Engineer: The target is the intracellular proteinase inhibitor BsuPI domain-containing protein from Actinomycetota, possibly just one domain of it.

Target sequence: MSVKPNPVAVGENLVLNISAANTAKESRKLSFRSSQRYDFWVVDASGDEVWRWSEGRMFAQVLEDVVLESSRKSEFTESWSLIDSKGAPVKAGEYKVFGAVIADELKSEELEIEVGVRAAAQ

Starting minibinder: SVKREEMIKITKEVAKEIGGEAVKNKDREGNALLVSIYYDKNGIPLLKAVFYQDGKVFLVDSHGVAYPIPDEENAVEKFEAKLRELAKEALQ

A model of the two together, with the target as the first chain:
Amino acid sequence: MSVKPNPVAVGENLVLNISAANTAKESRKLSFRSSQRYDFWVVDASGDEVWRWSEGRMFAQVLEDVVLESSRKSEFTESWSLIDSKGAPVKAGEYKVFGAVIADELKSEELEIEVGVRAAAQ
Amino acid sequence: SVKREEMIKITKEVAKEIGGEAVKNKDREGNALLVSIYYDKNGIPLLKAVFYQDGKVFLVDSHGVAYPIPDEENAVEKFEAKLRELAKEALQ
């Protein structure tokens, strides 16, 4: 998982990237319970969630398996405008960015990165 | 149904128009027919049309986000318009 830029200024976008990579020699199956493949969310220094990518989005309820061949990866990229779930710019400070691939086989493998948010440039 | 067959036909037409390929599958339990558009043949679908046995229809974009197509008289026209919109967004 990666975030860019870090630190980031209010008024910029944070680019979020997560991947599921198969480092084994055999193919690996990832089981999904909907069309959702990933999620990203951001928590402030108090532990409060200020943004979640999946919030307000609809996903088709279908059961699908994705086969990830040896040495292959699936990559997912999203962008966050530093606007919280209520439509307000977040305050400057330290945040935690979480990412997950929503496969049954990866359900306990949330990733976390600390990110610094700076006030808008003068 | 006639609407479902037309929507599948439209999905195949759009796939050809963008230089991709439409592939029909069923979900793991056979509860839905999936028609996936592959653009670059990397095994990652660009778009999906999802047809449930009860007649519900969704389009799924390149982010996995679903858009319902209500069962109305003009559903086929709305399906085509939305599919073409999502295809443009995915290729930008």
């Amino acid at each position: 998982m990666s975030v860019k830029p870090n630190p980031v200024a209010v008024g910029e976008n944070l680019v979020l990237n997560i991947s599921a990579a198969n480092t084994a020699k055999e193919s690996r199956k990832l089981s999904f319970r909907s069309s959702q493949r990933y999620d990203f969310w951001v928590v402030d220094a108090s532990g409060d969630e200020v943004w979640r990518w999946s919030e307000g989005r609809m996903f088709a309820q279908v059961l699908e398996d994705v086969v990830l061949e040896s040495s292959r990866k699936s990559e997912f990229t999203e962008s966050w405008s530093l606007i919280d779930s209520k439509g307000a710019p977040v305050k400057a400070g330290e945040y935690k960015v979480f990412g997950a691939v929503i496969a049954d086989e990866l359900k306990s493998e949330e990733l976390e990165i600390e990110v610094g948010v700076r006030a808008a440039a003068q | 149904s006639v609407k479902r067959e037309e929507m599948i036909k439209i999905t195949k037409e759009v796939a050809k128009e963008i230089g991709g390929e439409a592939v029909k599958n069923k979900d793991r339990e056979g509860n839905a027919l999936l028609v996936s558009i592959y653009y670059d043949k990397n095994g990652i679908p660009l778009l999906k049309a999802v047809f449930y046995q009860d007649g519900k229809v969704f389009l799924v974009d390149s982010h996995g986000v679903a858009y319902p197509i209500p069962d109305e008289e003009n559903a086929v026209e709305k399906f085509e318009a939305k599919l073409r919109e999502l295809a443009k967004e995915a290729l930008q």

Analyst: All structures and binding outcomes here are computed predictions, not measurements.

Engineer: What does V65P, in the binder's fifth strand, do?

Analyst: Computed binding goes down. Proline keeps valine's contacts with target W53 and R57 and adds F59, but binder A66 stops nestling against target M58. Proline's restricted backbone probably suits this strand poorly.

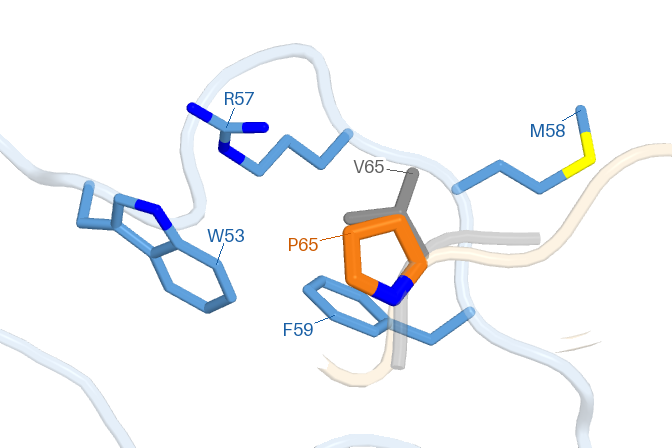
V65P near target W53, R57, M58 and F59, with the old side chain gray, the new one orange and target residues blue. Only one of the repeated predictions is pictured each time, with dashes for its possible hydrogen bonds; the text counts only contacts that most of the models share.

Engineer: And K48H, in the third strand?

Analyst: That variant is predicted to bind much more weakly. Lysine forms a salt bridge with target E64, despite lying near the positive R37. Histidine, shorter and mostly neutral, hardly reaches either, so the lost charge pair is a likely cause.

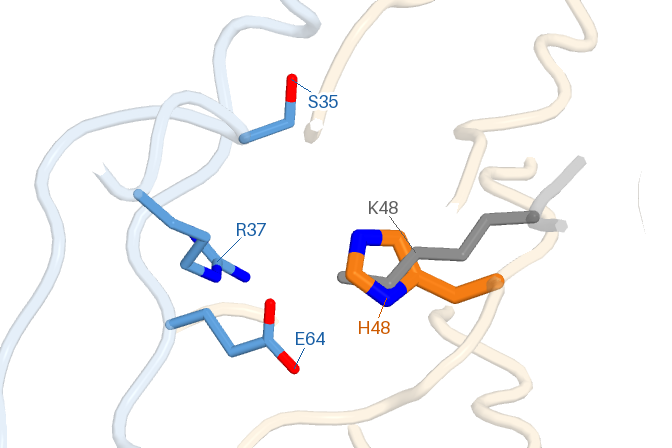
K48H with target S35, R37 and E64.

Engineer: What about the loop substitution E29S?

Analyst: Predicted binding is improved, and this becomes the parent sequence. Serine rests against target L63 as glutamate did, while binder D27 gains a hydrogen bond to the L63 backbone. A smaller, uncharged neighbor may let D27 settle into place.

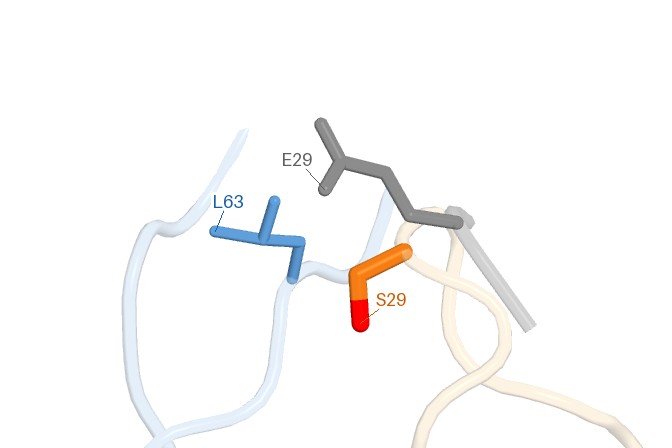
E29S beside target L63.

Engineer: How does K48H fare with S29 present?

Analyst: It scores far below the parent sequence. Histidine now hydrogen-bonds to target E64, and binder I44 picks up target V66, but lysine's salt bridge and packing against E64 are gone. A hydrogen bond seems a poor replacement.

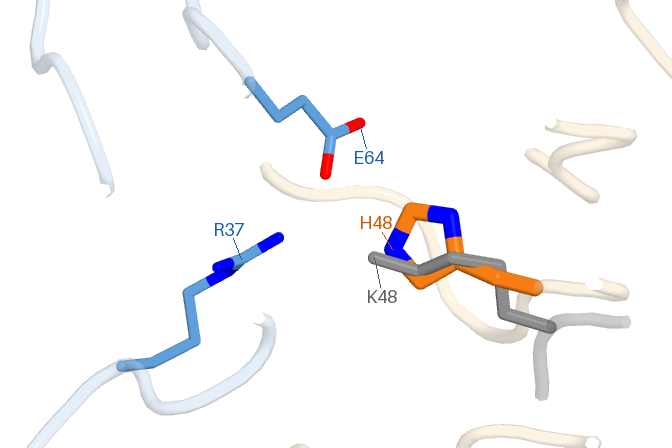
K48H in the S29 background, with target R37 and E64.

Engineer: Suppose the loop substitutions R28M and H63K come together?

Analyst: The binder is less likely to bind, by the model. M28 keeps the backbone hydrogen bond to target L63 but trades arginine's salt bridge with D65 for packing against E64 and D65. K63 stays against target W53, replacing histidine's hydrogen bonds to Y38 and E78 with a salt bridge to E78. Binder I44 also loses target F76. Either substitution could be responsible.

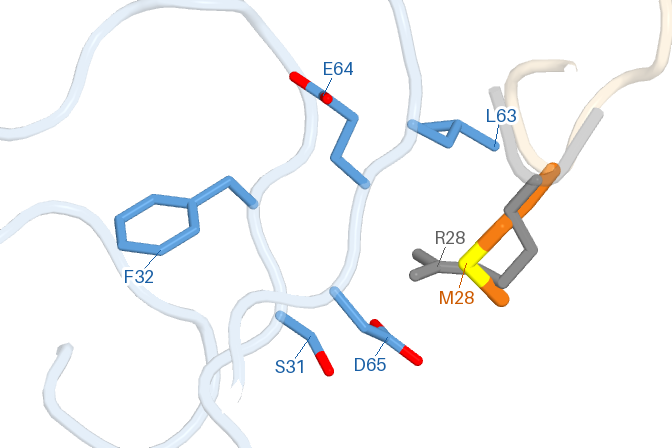
R28M with target L63, E64 and D65.

Engineer: And R28T with Y52F, which is in the third strand?

Analyst: Predicted binding is essentially unchanged, so the parent sequence stays. T28 gives up the salt bridge to target D65, but adds a second hydrogen bond to the L63 backbone and lies against E64 and D65. F52, lacking a hydroxyl, loses the hydrogen bond to target Q61's backbone but touches Q61 and V62. Binder K48 loses its packing against target E64. Gains and losses may cancel.

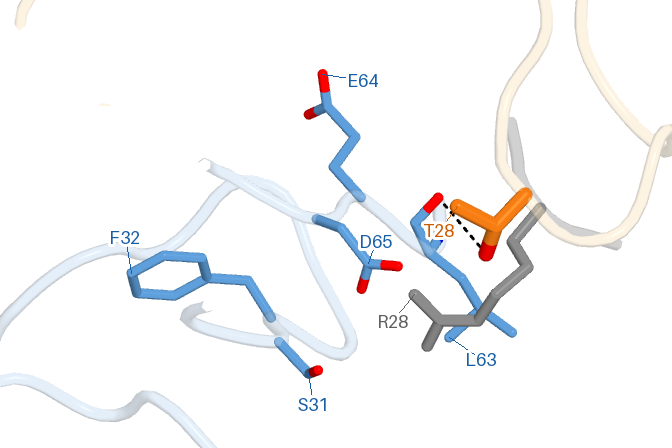
R28T with target L63, E64 and D65.

Engineer: What happens with I44V, in a loop?

Analyst: It scores about level with the parent sequence. Isoleucine touches target S74 and F76, whereas the shorter valine makes no lasting contact. Those isoleucine contacts apparently contribute little.

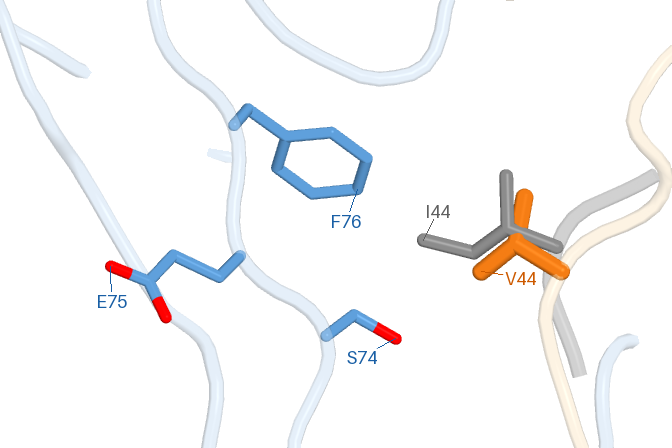
I44V near target S74, E75 and F76.

Engineer: And the charge reversal K41E, in the same loop?

Analyst: Computed binding hardly moves. Lysine only grazes target R72, and the glutamate variant hydrogen-bonds to it through the binder's backbone. No salt bridge appears, which may be why the opposite charge brings no benefit.

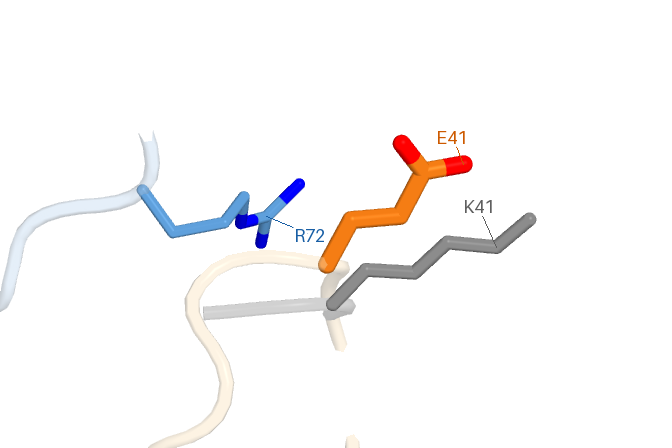
K41E beside target R72.

Engineer: How about A66M, in the fifth strand?

Analyst: Computed binding goes down sharply. Like alanine, methionine makes a backbone hydrogen bond with target M58 and touches M58, F59 and A60. Binder F58 loses target M58, while binder R28 gains packing against target D65. These shifts hardly explain so large a drop, though crowding is plausible.

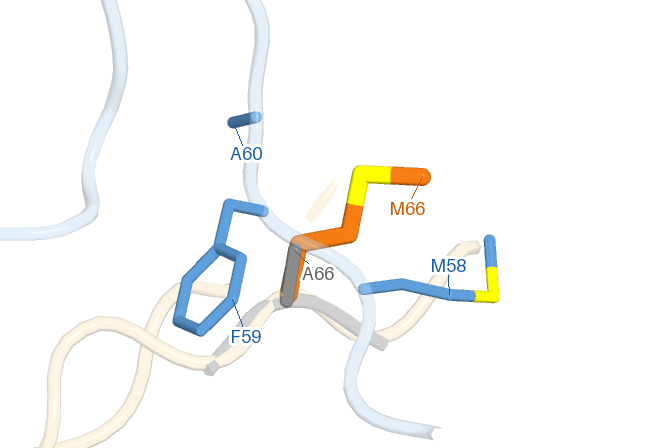
A66M against target M58, F59 and A60.

Engineer: What does V65Y do next door?

Analyst: This variant is far less likely to bind, by the model. Valine sits against target W53 and R57, but with tyrosine no reliable bound arrangement emerges. The ring may be too bulky, though there are no contacts to confirm that.

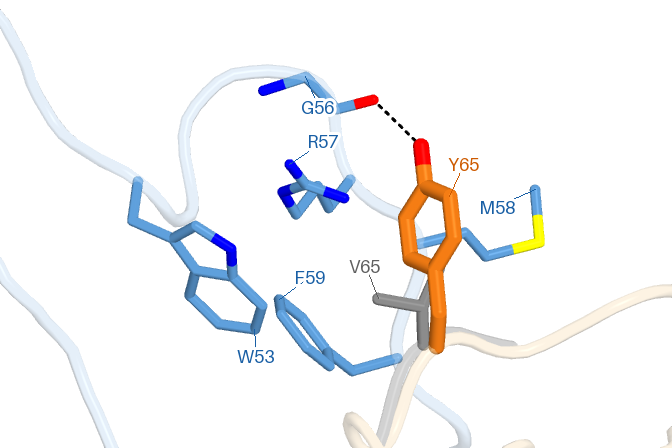
V65Y near target W53, R57, M58 and F59.

Engineer: And A66G?

Analyst: Predicted binding stays about the same. Glycine keeps the backbone hydrogen bond with target M58 but loses alanine's packing. Binder Y52 and F58 gain contact with target Q61 and A60 respectively, while binder I44 loses target F76. The backbone bond seems to matter more than the methyl group.

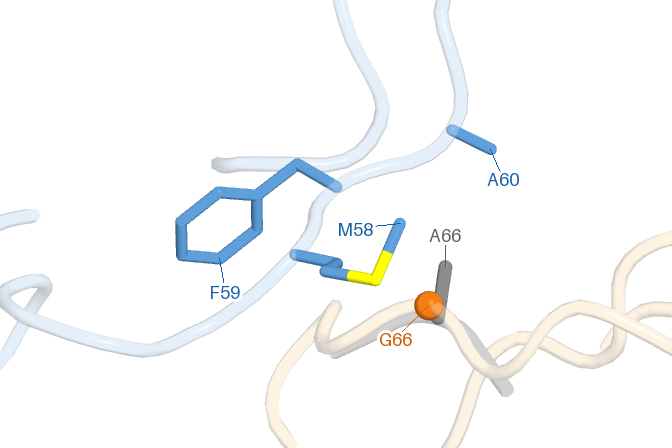
A66G with target M58, F59 and A60.

Engineer: What about A66L?

Analyst: Predicted binding is greatly reduced. Alanine's fit against target M58, F59 and A60 gives way to a complex too uncertain to interpret. Taken with methionine and glycine, this suggests room for only a small residue.

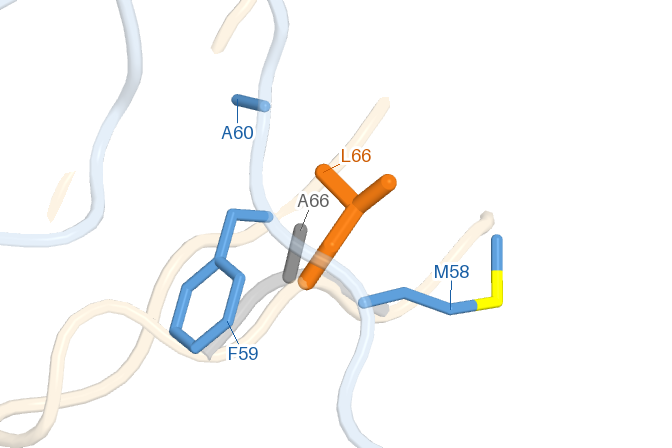
A66L near target M58, F59 and A60.

Engineer: How does L34K, in the second strand, compare?

Analyst: It scores far below the parent sequence. Lysine keeps leucine's contact with target E64 and adds a salt bridge to it, and binder R28 gains packing against target D65. The contacts don't explain the loss. Perhaps a charge is costly in a partly buried spot where binder K48 already pairs with that glutamate.

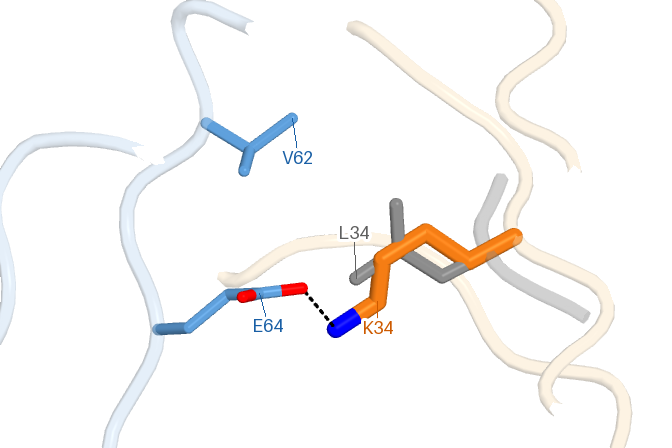
L34K with target V62 and E64.

Engineer: And N42H, in a loop, with G64R in the fifth strand?

Analyst: The pair is predicted to bind more weakly. H42 makes a backbone hydrogen bond to target R72, where asparagine had no stable contact. R64 keeps glycine's backbone bond to target S35 and lies against R37, a like charge. Binder I44, K48 and H63 lose, respectively, packing with target F76, packing with E64 and the hydrogen bond to Y38. Arginine may disturb its surroundings, but its effect isn't isolated.

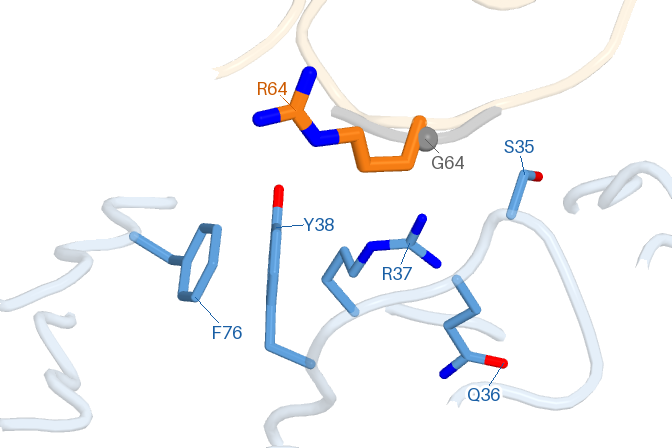
G64R with target S35, R37, Y38 and F76.

Engineer: What about the loop substitution D27F with K48R?

Analyst: Computed binding goes down steeply. F27 still touches target V62 but loses aspartate's hydrogen bond to the L63 backbone, and binder R28 loses both its backbone bond and its packing with target L63. R48 retains the salt bridge to target E64 and adds a hydrogen bond to the S35 backbone, while binder V50 gains target V62. The loosened loop is a plausible cause, though neither substitution appears alone.

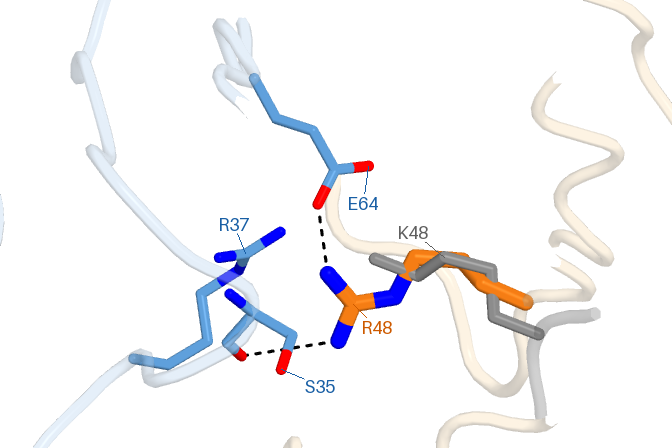
K48R with target S35, R37 and E64.

Engineer: And the two loop substitutions R28L and G43P?

Analyst: The variant is predicted to bind more tightly and becomes the parent sequence. L28 gives up the salt bridge to target D65, keeps the backbone bond and packing with L63, and adds contact with E64. Glycine only brushed target V66, whereas P43 rests on L68, and binder I44 now reaches V66. Nonpolar packing and a stiffer loop could both help, but the credit can't be divided.

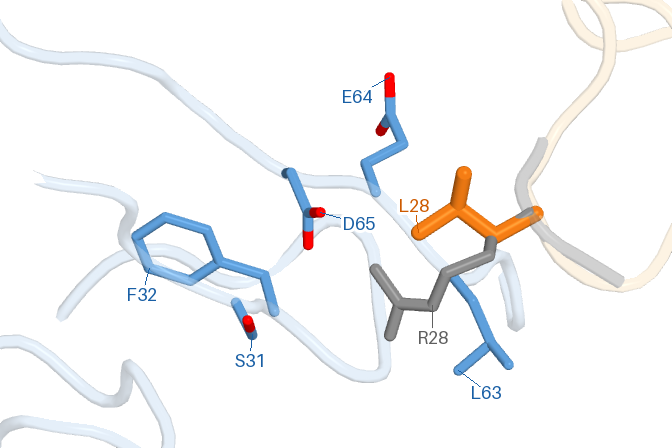
R28L with target L63, E64 and D65.

Engineer: What does I44F do on that background?

Analyst: Predicted binding is improved, so it is carried forward. Isoleucine touches target V66 and F76. Phenylalanine keeps both and adds F32, R37 and S74, while binder P43 gains target R72. The ring probably fills a largely hydrophobic patch that isoleucine only skims and valine missed.

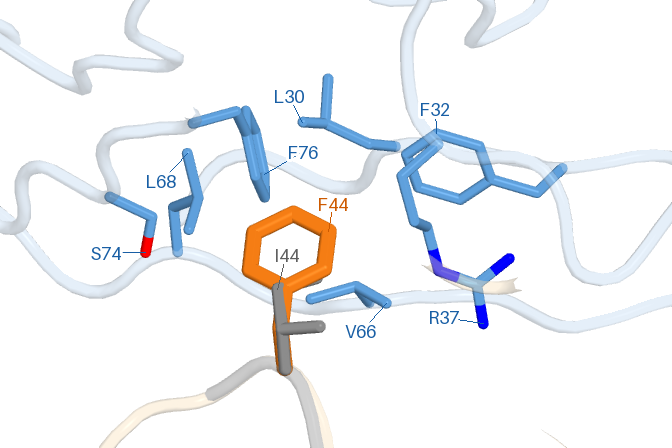
I44F among target F32, R37, V66, S74 and F76.

Engineer: Which design comes out best overall?

Analyst: The one carrying R28L, E29S, G43P and I44F. It scores far above the start, with a confidently predicted interface.

Final sequence: SVKREEMIKITKEVAKEIGGEAVKNKDLSGNALLVSIYYDKNPFPLLKAVFYQDGKVFLVDSHGVAYPIPDEENAVEKFEAKLRELAKEALQ

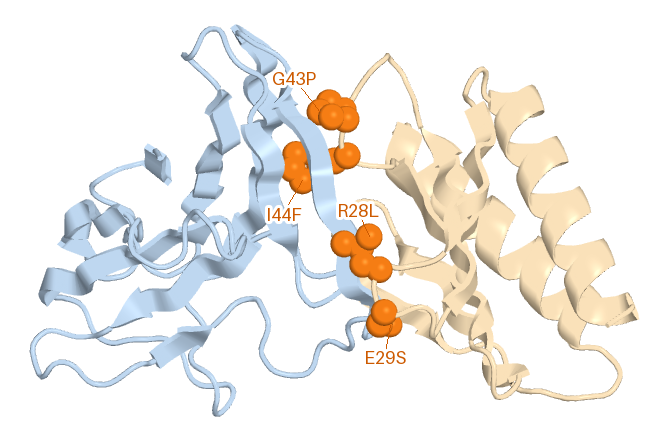
The final complex, with the target pale blue, the binder pale orange and side chains that differ from the start as orange spheres.

Engineer: So what does this target want from a binder?

Analyst: The predictions favor an aromatic ring at binder position 44, against target F32, V66 and F76, and lysine at 48 to pair with target E64, with leucine at 34 alongside. They favor a loop holding target L63 through binder D27 and the backbone of residue 28, with serine at 29. Leucine at 28 and proline at 43 are supported only as a pair.

In the binder's fifth strand, they favor valine at 65 against target W53 and R57, and alanine or glycine at 66, backbone-bonded to target M58. Binder H63 and G64, hydrogen-bonded to target Y38 and E78 and to S35 respectively, look worth keeping, though neither changes alone. The choices to avoid, by the model, are bulky side chains at 65 or 66, proline at 65, histidine at 48 and lysine at 34.